# Designing a nanobody against YkoF

The target is the putative HMP/thiamine-binding protein YkoF from Bacillus subtilis.

Target sequence: MEHICGTSRIAGFRFSLYPMTDDFISVIKSALKKTDTSKVWTKTDHISTVLRGSIDHVFDAAKAIYLHAANSEQHIVMNGTFSIGCPGDTQGDTYLSKGDKRVNEDAVRGLKAEAPCQFALYPMNEPDYMGLIMEAVDIAKAQGTFVQGVHYASELDGDAHDVFSTLEAVFRMAEQQTNHITMTVNLSANSPSRKNRKQG

Starting nanobody, numbered sequentially along the chain: QLQLVESGGGLVQPGGSLRLSCEASGFTFSKYSMAWYRQAPGKQRELVAFILPGGMAFYADSVKGRFTISRDNAKNTVYLQMNSLRPEDTAIYYCAKIDSKGVYEVDIYWGKGTPVTVSS

All structures and binding effects described here are predicted by computation, and none has been measured.

## CDR3 and the surface around target Lys141

What does p.Glu105Ser in CDR3 do to the starting binder? It is predicted to boost binding slightly. Glu105 has no stable partner, and serine only grazes target Phe146. Elsewhere, binder Leu52 gains packing against target Ile139, while binder Val103 loses it against target Val137, so the contacts offer no clear cause. This design becomes the template, the best so far, on which the next trial is built.

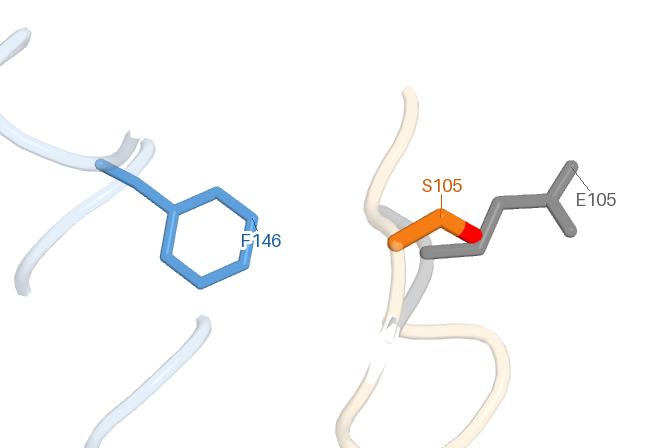
The p.Glu105Ser site, with the old side chain in gray, the new one in orange and target Phe146 in blue. Only one of the repeated predictions is pictured each time, with dashes for its possible hydrogen bonds; some don't hold up in repeat predictions, and the text doesn't count them.

How does the CDR3 pair p.Ser100Gly/p.Lys101Ser fare? Predicted affinity increases, and both mutations enter the template. Ser100 only brushes target Met134, Val137 and Asp138, whereas Gly100 makes a backbone hydrogen bond to Asp138. Ser101 lightly touches target Met134, where lysine had no lasting contact. Glycine may let the loop approach the target helix more closely, but the trial cannot divide the credit between the mutations.

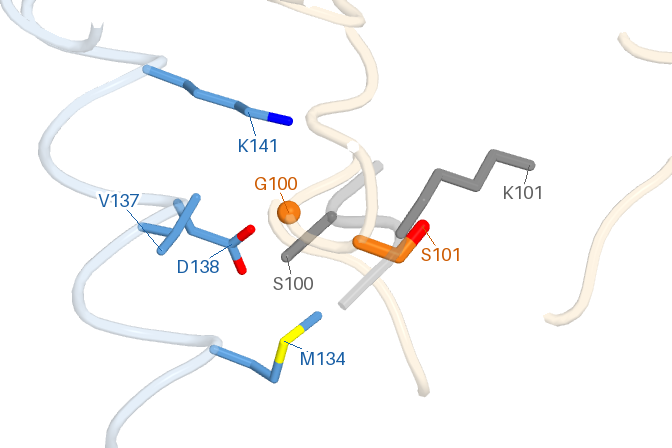
The p.Ser100Gly/p.Lys101Ser sites with target Met134, Val137, Asp138 and Lys141.

What follows from lengthening an acidic CDR3 side chain with p.Asp107Glu? Predicted affinity is essentially unchanged, and the template stays. Aspartate hardly reaches target Lys141, while glutamate forms a salt bridge with it. Binder Phe50 and Leu52 also gain packing, on target Gln143 and Ile139 respectively. The ion pair may only just repay the cost of shedding water and fixing flexible side chains.

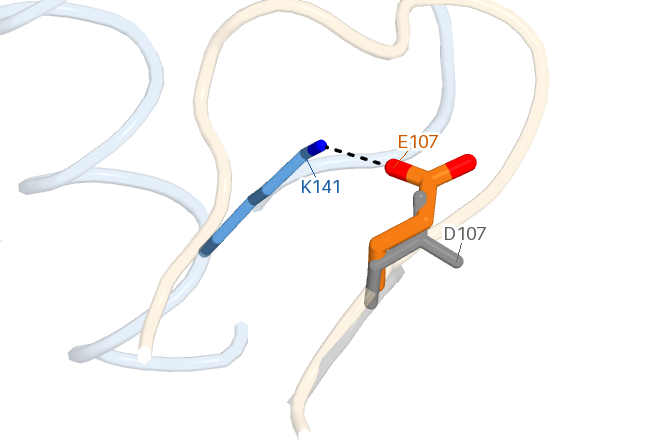
The p.Asp107Glu site with target Lys141.

## CDR2 and the helix carrying target Ile139

What happens when p.Phe50Lys puts a charge in CDR2? It is predicted to weaken binding greatly and is discarded. Phe50 lies against target Ile139 and Ala142, a nonpolar patch that probably suits a charged group poorly. The lysine variant cannot be placed reliably on the target, so this inference rests on the old contacts alone.

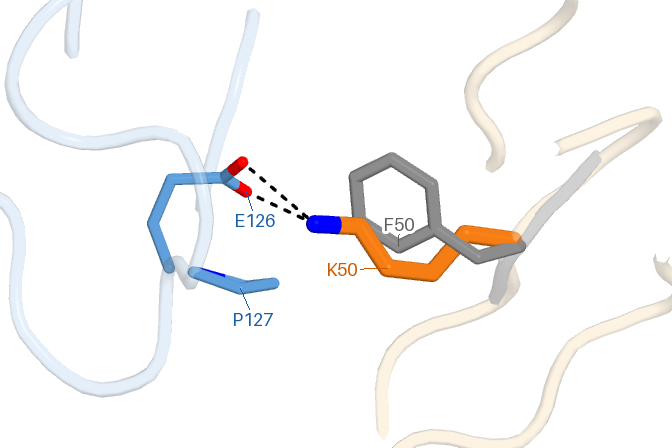
The p.Phe50Lys site, with the old binder laid onto the new pose and target Glu126 and Pro127 drawn.

And what of a charge further along CDR2, with p.Pro53Arg? This design scores above the template and replaces it. Proline makes only glancing contact with target Glu135, whereas arginine packs against that residue and forms a salt bridge with target Asp138. Binder Phe50 adds packing on target Gln143, and binder Leu52 on target Ile139 and Met173. A long, positive side chain plausibly complements this acidic part of the helix.

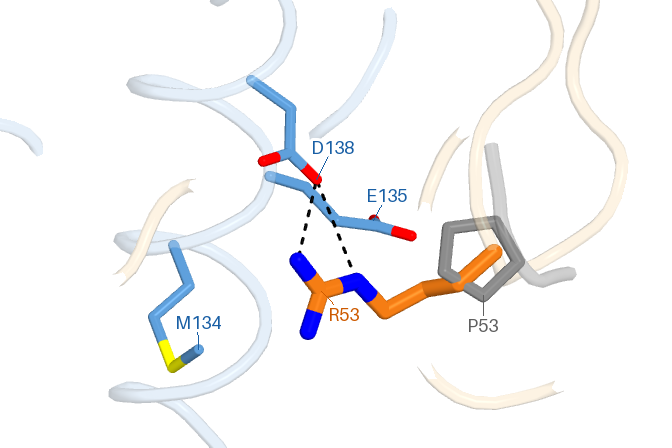
The p.Pro53Arg site with target Met134, Glu135 and Asp138.

## CDR3 between the target's strand and helix

How do the conservative CDR3 mutations p.Val103Ile/p.Ile108Leu compare with the template? They score about level with it and are not carried forward. Val103 makes a main-chain hydrogen bond with the backbone of target Gly149, while Ile103 merely skims the target from Phe146 to Gly149. Either residue at 108 scarcely meets target Lys141. Binder Ser105 and Val106 lose their contacts with that lysine, and binder Met56 leaves target Arg172, with no evident net cost.

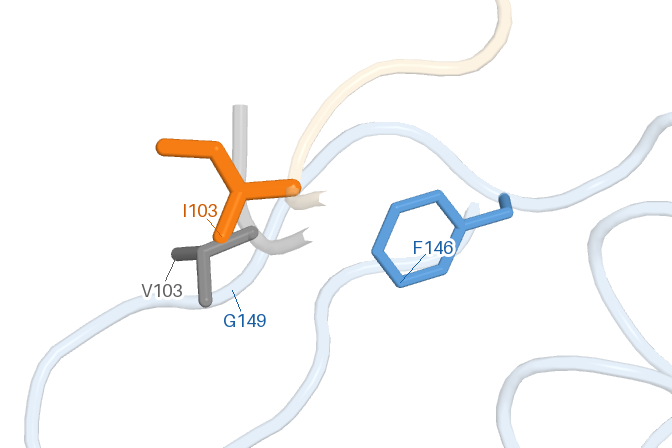
The p.Val103Ile site with target Phe146 and Gly149.

What if that position instead becomes small and polar, with p.Val103Ser? Predicted affinity holds steady, and valine stays. Serine keeps the backbone bond to target Gly149. Binder Ser105 trades its bond to target Lys141 for backbone pairing with target Val147, and binder Tyr104 gains packing on target Gln148, while the Met56 and Val106 losses of the previous trial recur. Among the side chains tried at 103, identity seems to matter little.

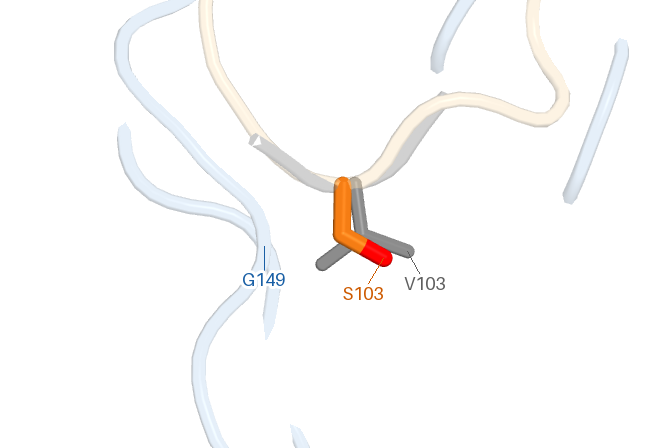
The p.Val103Ser site with target Gly149.

What is the effect of p.Gly102Asp, next door in CDR3? It is predicted to strengthen binding and joins the template. Both residues hydrogen-bond to target Lys141 through their backbone. Binder Val106 shifts from that lysine onto target Phe146 and Val147, binder Asp107 loses a salt bridge to the lysine, and binder Met56 leaves target Arg172. Aspartate may restrict the loop's shape or benefit from the nearby positive charge, but it makes no new direct contact that explains the gain.

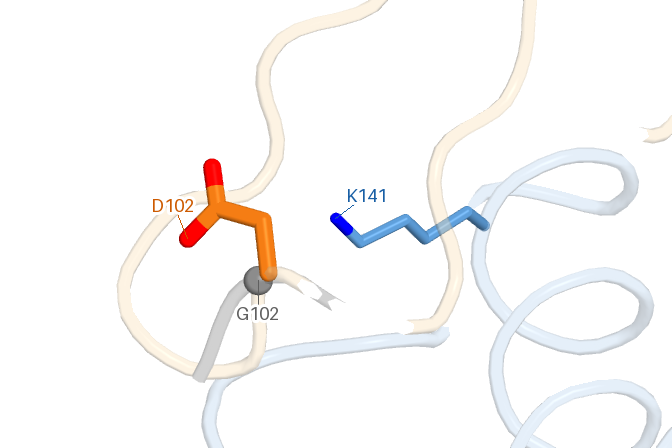
The p.Gly102Asp site with target Lys141.

How does the interface respond to p.Ser101Val in the same loop? Predicted binding stays about the same, so serine remains. Both side chains rest against target Met134, and binder Tyr37 loses packing on target Ala142. Although valine is a natural partner for methionine, the extra nonpolar surface brings no apparent benefit.

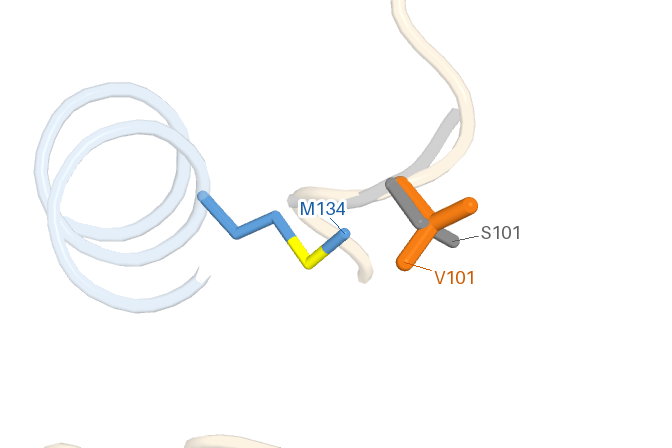
The p.Ser101Val site with target Met134.

## Both loops along the helical face

What does p.Met56Gln in CDR2 change? Predicted affinity hardly moves, and the template is retained. Methionine packs against target Met173 and Gln176, while glutamine keeps the Met173 packing and hydrogen-bonds to its backbone. Binder Tyr37, Leu47 and Phe58 lose packing on target Ala142, Gln143 and Ile139 respectively, which may offset the new bond.

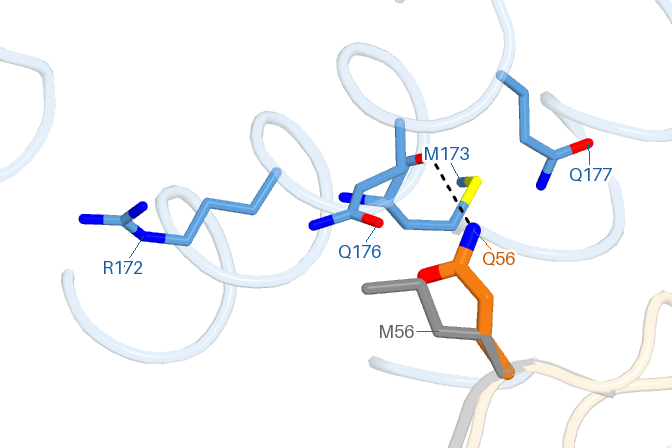
The p.Met56Gln site with target Arg172, Met173, Gln176 and Gln177.

Where does p.Phe50Thr/p.Ser101Leu, spanning CDR2 and CDR3, leave the design? It scores about even with the template and is not adopted. Thr50 still reaches target Ala142 but gives up Ile139, and Leu101 meets target Met134 as serine does. Binder Arg53 exchanges its salt bridge to target Asp138 for a hydrogen bond to the backbone of target Gly131. Unless leucine is masking a loss, position 50 can apparently do without an aromatic ring.

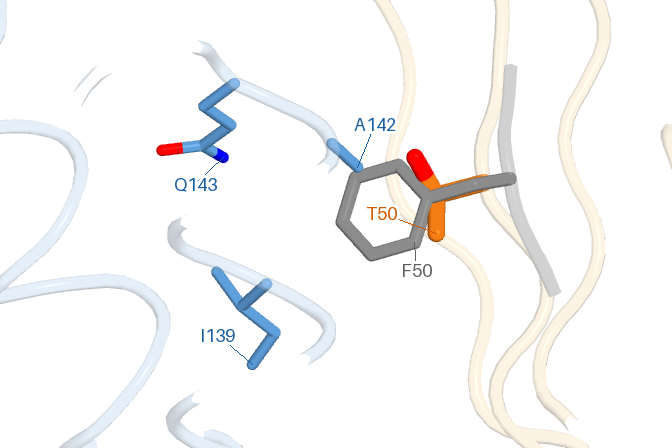
The p.Phe50Thr site with target Ile139, Ala142 and Gln143.

What comes of p.Gly100Tyr in CDR3? It is predicted to diminish binding sharply, and glycine stays. Tyrosine packs against target Met134 and Val137, but glycine's backbone hydrogen bond to target Asp138 disappears. Binder Asp102 also loses its bond to target Lys141, and the binder's framework residues Tyr37 and Leu47 lose packing on target Ala142. The ring probably holds the loop off the helix, consistent with the earlier appearance of the Asp138 backbone bond when serine gave way to glycine.

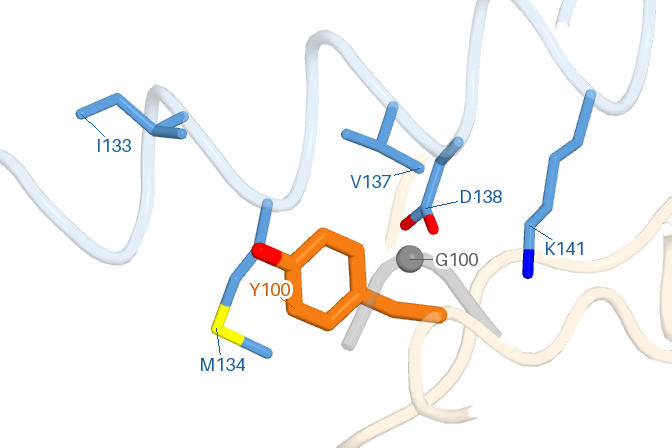
The p.Gly100Tyr site with target Ile133, Met134, Val137, Asp138 and Lys141.

What happens when p.Arg53Pro/p.Ser105Glu restores the starting residues at those sites? Predicted affinity decreases, so the template stands. Pro53 only brushes target Glu135 and Asp138, giving up arginine's packing and salt bridge, while Glu105 keeps serine's backbone bond to target Lys141. Binder Leu52 and Val106 lose packing on target Ile139 and Val147 respectively. The contacts point toward position 53, but each forward mutation was favorable alone, so both reversals may contribute.

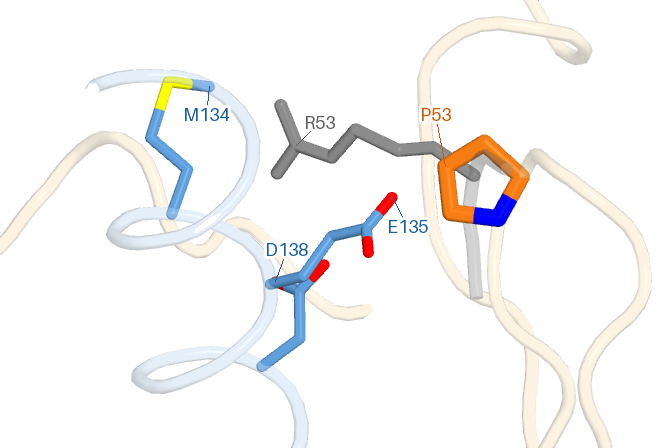
The p.Arg53Pro site with target Met134, Glu135 and Asp138.

What does adding a hydroxyl in CDR2 with p.Phe50Tyr do? It leaves predicted binding much as it was, and phenylalanine is kept. Tyrosine preserves the packing on target Ile139 and Ala142 and adds packing and a hydrogen bond with Gln143. Binder Tyr37, Leu47 and Phe58 lose packing on this same patch, so contacts may simply be redistributed among neighbors.

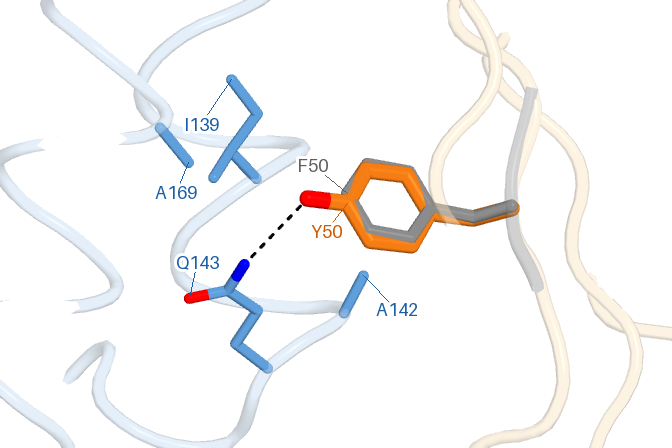
The p.Phe50Tyr site with target Ile139, Ala142, Gln143 and Ala169.

How does p.Phe58Leu, also in CDR2, compare? It scores on a par with the template, which is unchanged. Leucine keeps the contact with target Ile139 but not with Ala169. Binder Phe50 gains packing on target Asp138, and binder Leu47 loses it on target Gln143. A smaller hydrophobic side chain appears sufficient here.

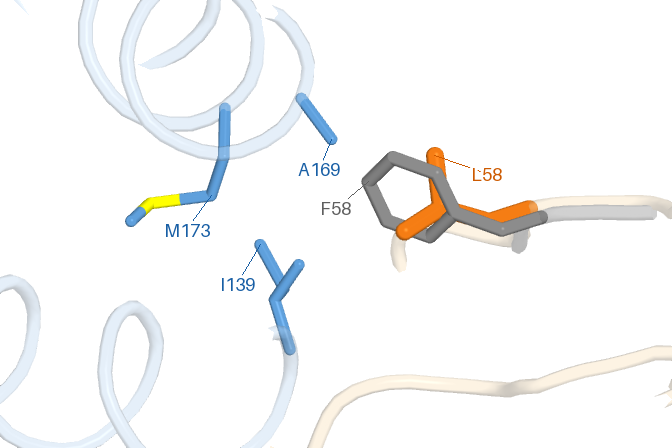
The p.Phe58Leu site with target Ile139, Ala169 and Met173.

What does p.Ile108Leu in CDR3 do by itself? Predicted affinity increases slightly, and the mutation enters the template. Isoleucine only grazes target Lys141, whereas leucine packs against it, perhaps because its different branching fits the lysine's hydrocarbon stem. The earlier neutral result involved both p.Val103Ile and an older template, and either could account for the difference.

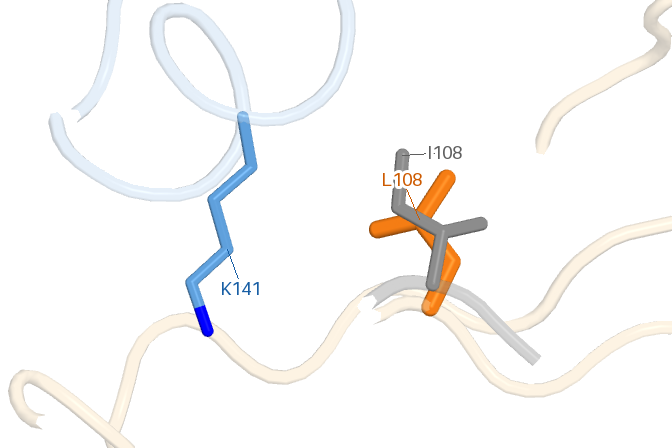
The p.Ile108Leu site with target Lys141.

With Leu108 in place, how does p.Ser101Val fare? Predicted affinity is again about the same, and serine is retained. Either residue lies against target Met134, and new packing of binder Ile98 on target Ala142 makes no appreciable difference.

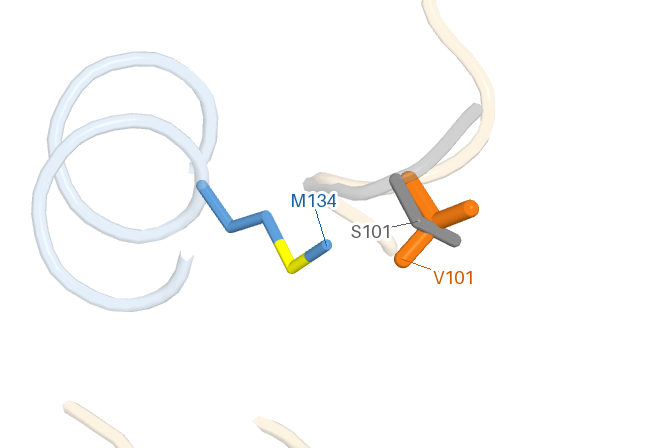
The p.Ser101Val site in this template, with target Met134.

## The whole interface

The best design carries p.Pro53Arg/p.Ser100Gly/p.Lys101Ser/p.Gly102Asp/p.Glu105Ser/p.Ile108Leu. It scores far above the starting nanobody, and its interface is predicted with confidence.

Final sequence: QLQLVESGGGLVQPGGSLRLSCEASGFTFSKYSMAWYRQAPGKQRELVAFILRGGMAFYADSVKGRFTISRDNAKNTVYLQMNSLRPEDTAIYYCAKIDGSDVYSVDLYWGKGTPVTVSS

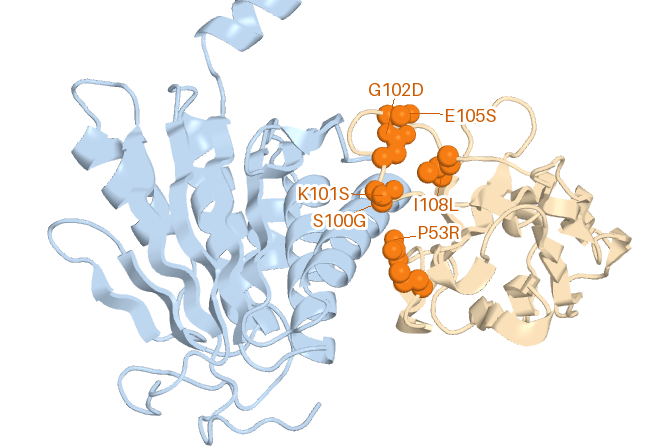
The final complex, with the target in pale blue, the binder in pale orange and the side chains that differ from the start as orange spheres.

The predictions favor a CDR3 whose backbone lies close to the target. Binder Gly100 hydrogen-bonds to target Asp138, the backbones of binder Asp99, Asp102 and Ser105 bond to target Lys141, and binder Val103 pairs with target Gly149. The preferred binder residues are glycine at 100 and aspartate at 102, with slight preferences for serine at 105 and leucine at 108. Positions 101 and 103 accept several uncharged side chains.

In CDR2, the predictions favor arginine at 53 beside the target's acidic Glu135 and Asp138, although the final model shows only its packing on Glu135, without the salt bridge. Uncharged residues at binder positions 50, 52, 56 and 58 cover the surface around target Ile139, Ala142 and Met173. Binder Ser33, Tyr37 and Leu47 support the interface but, like Leu52, were never varied.

The changes to avoid are a bulky residue such as tyrosine at binder position 100 and a lysine at position 50. An added salt bridge or hydrogen bond, as at binder positions 107, 56 and 50, does not by itself ensure higher predicted affinity.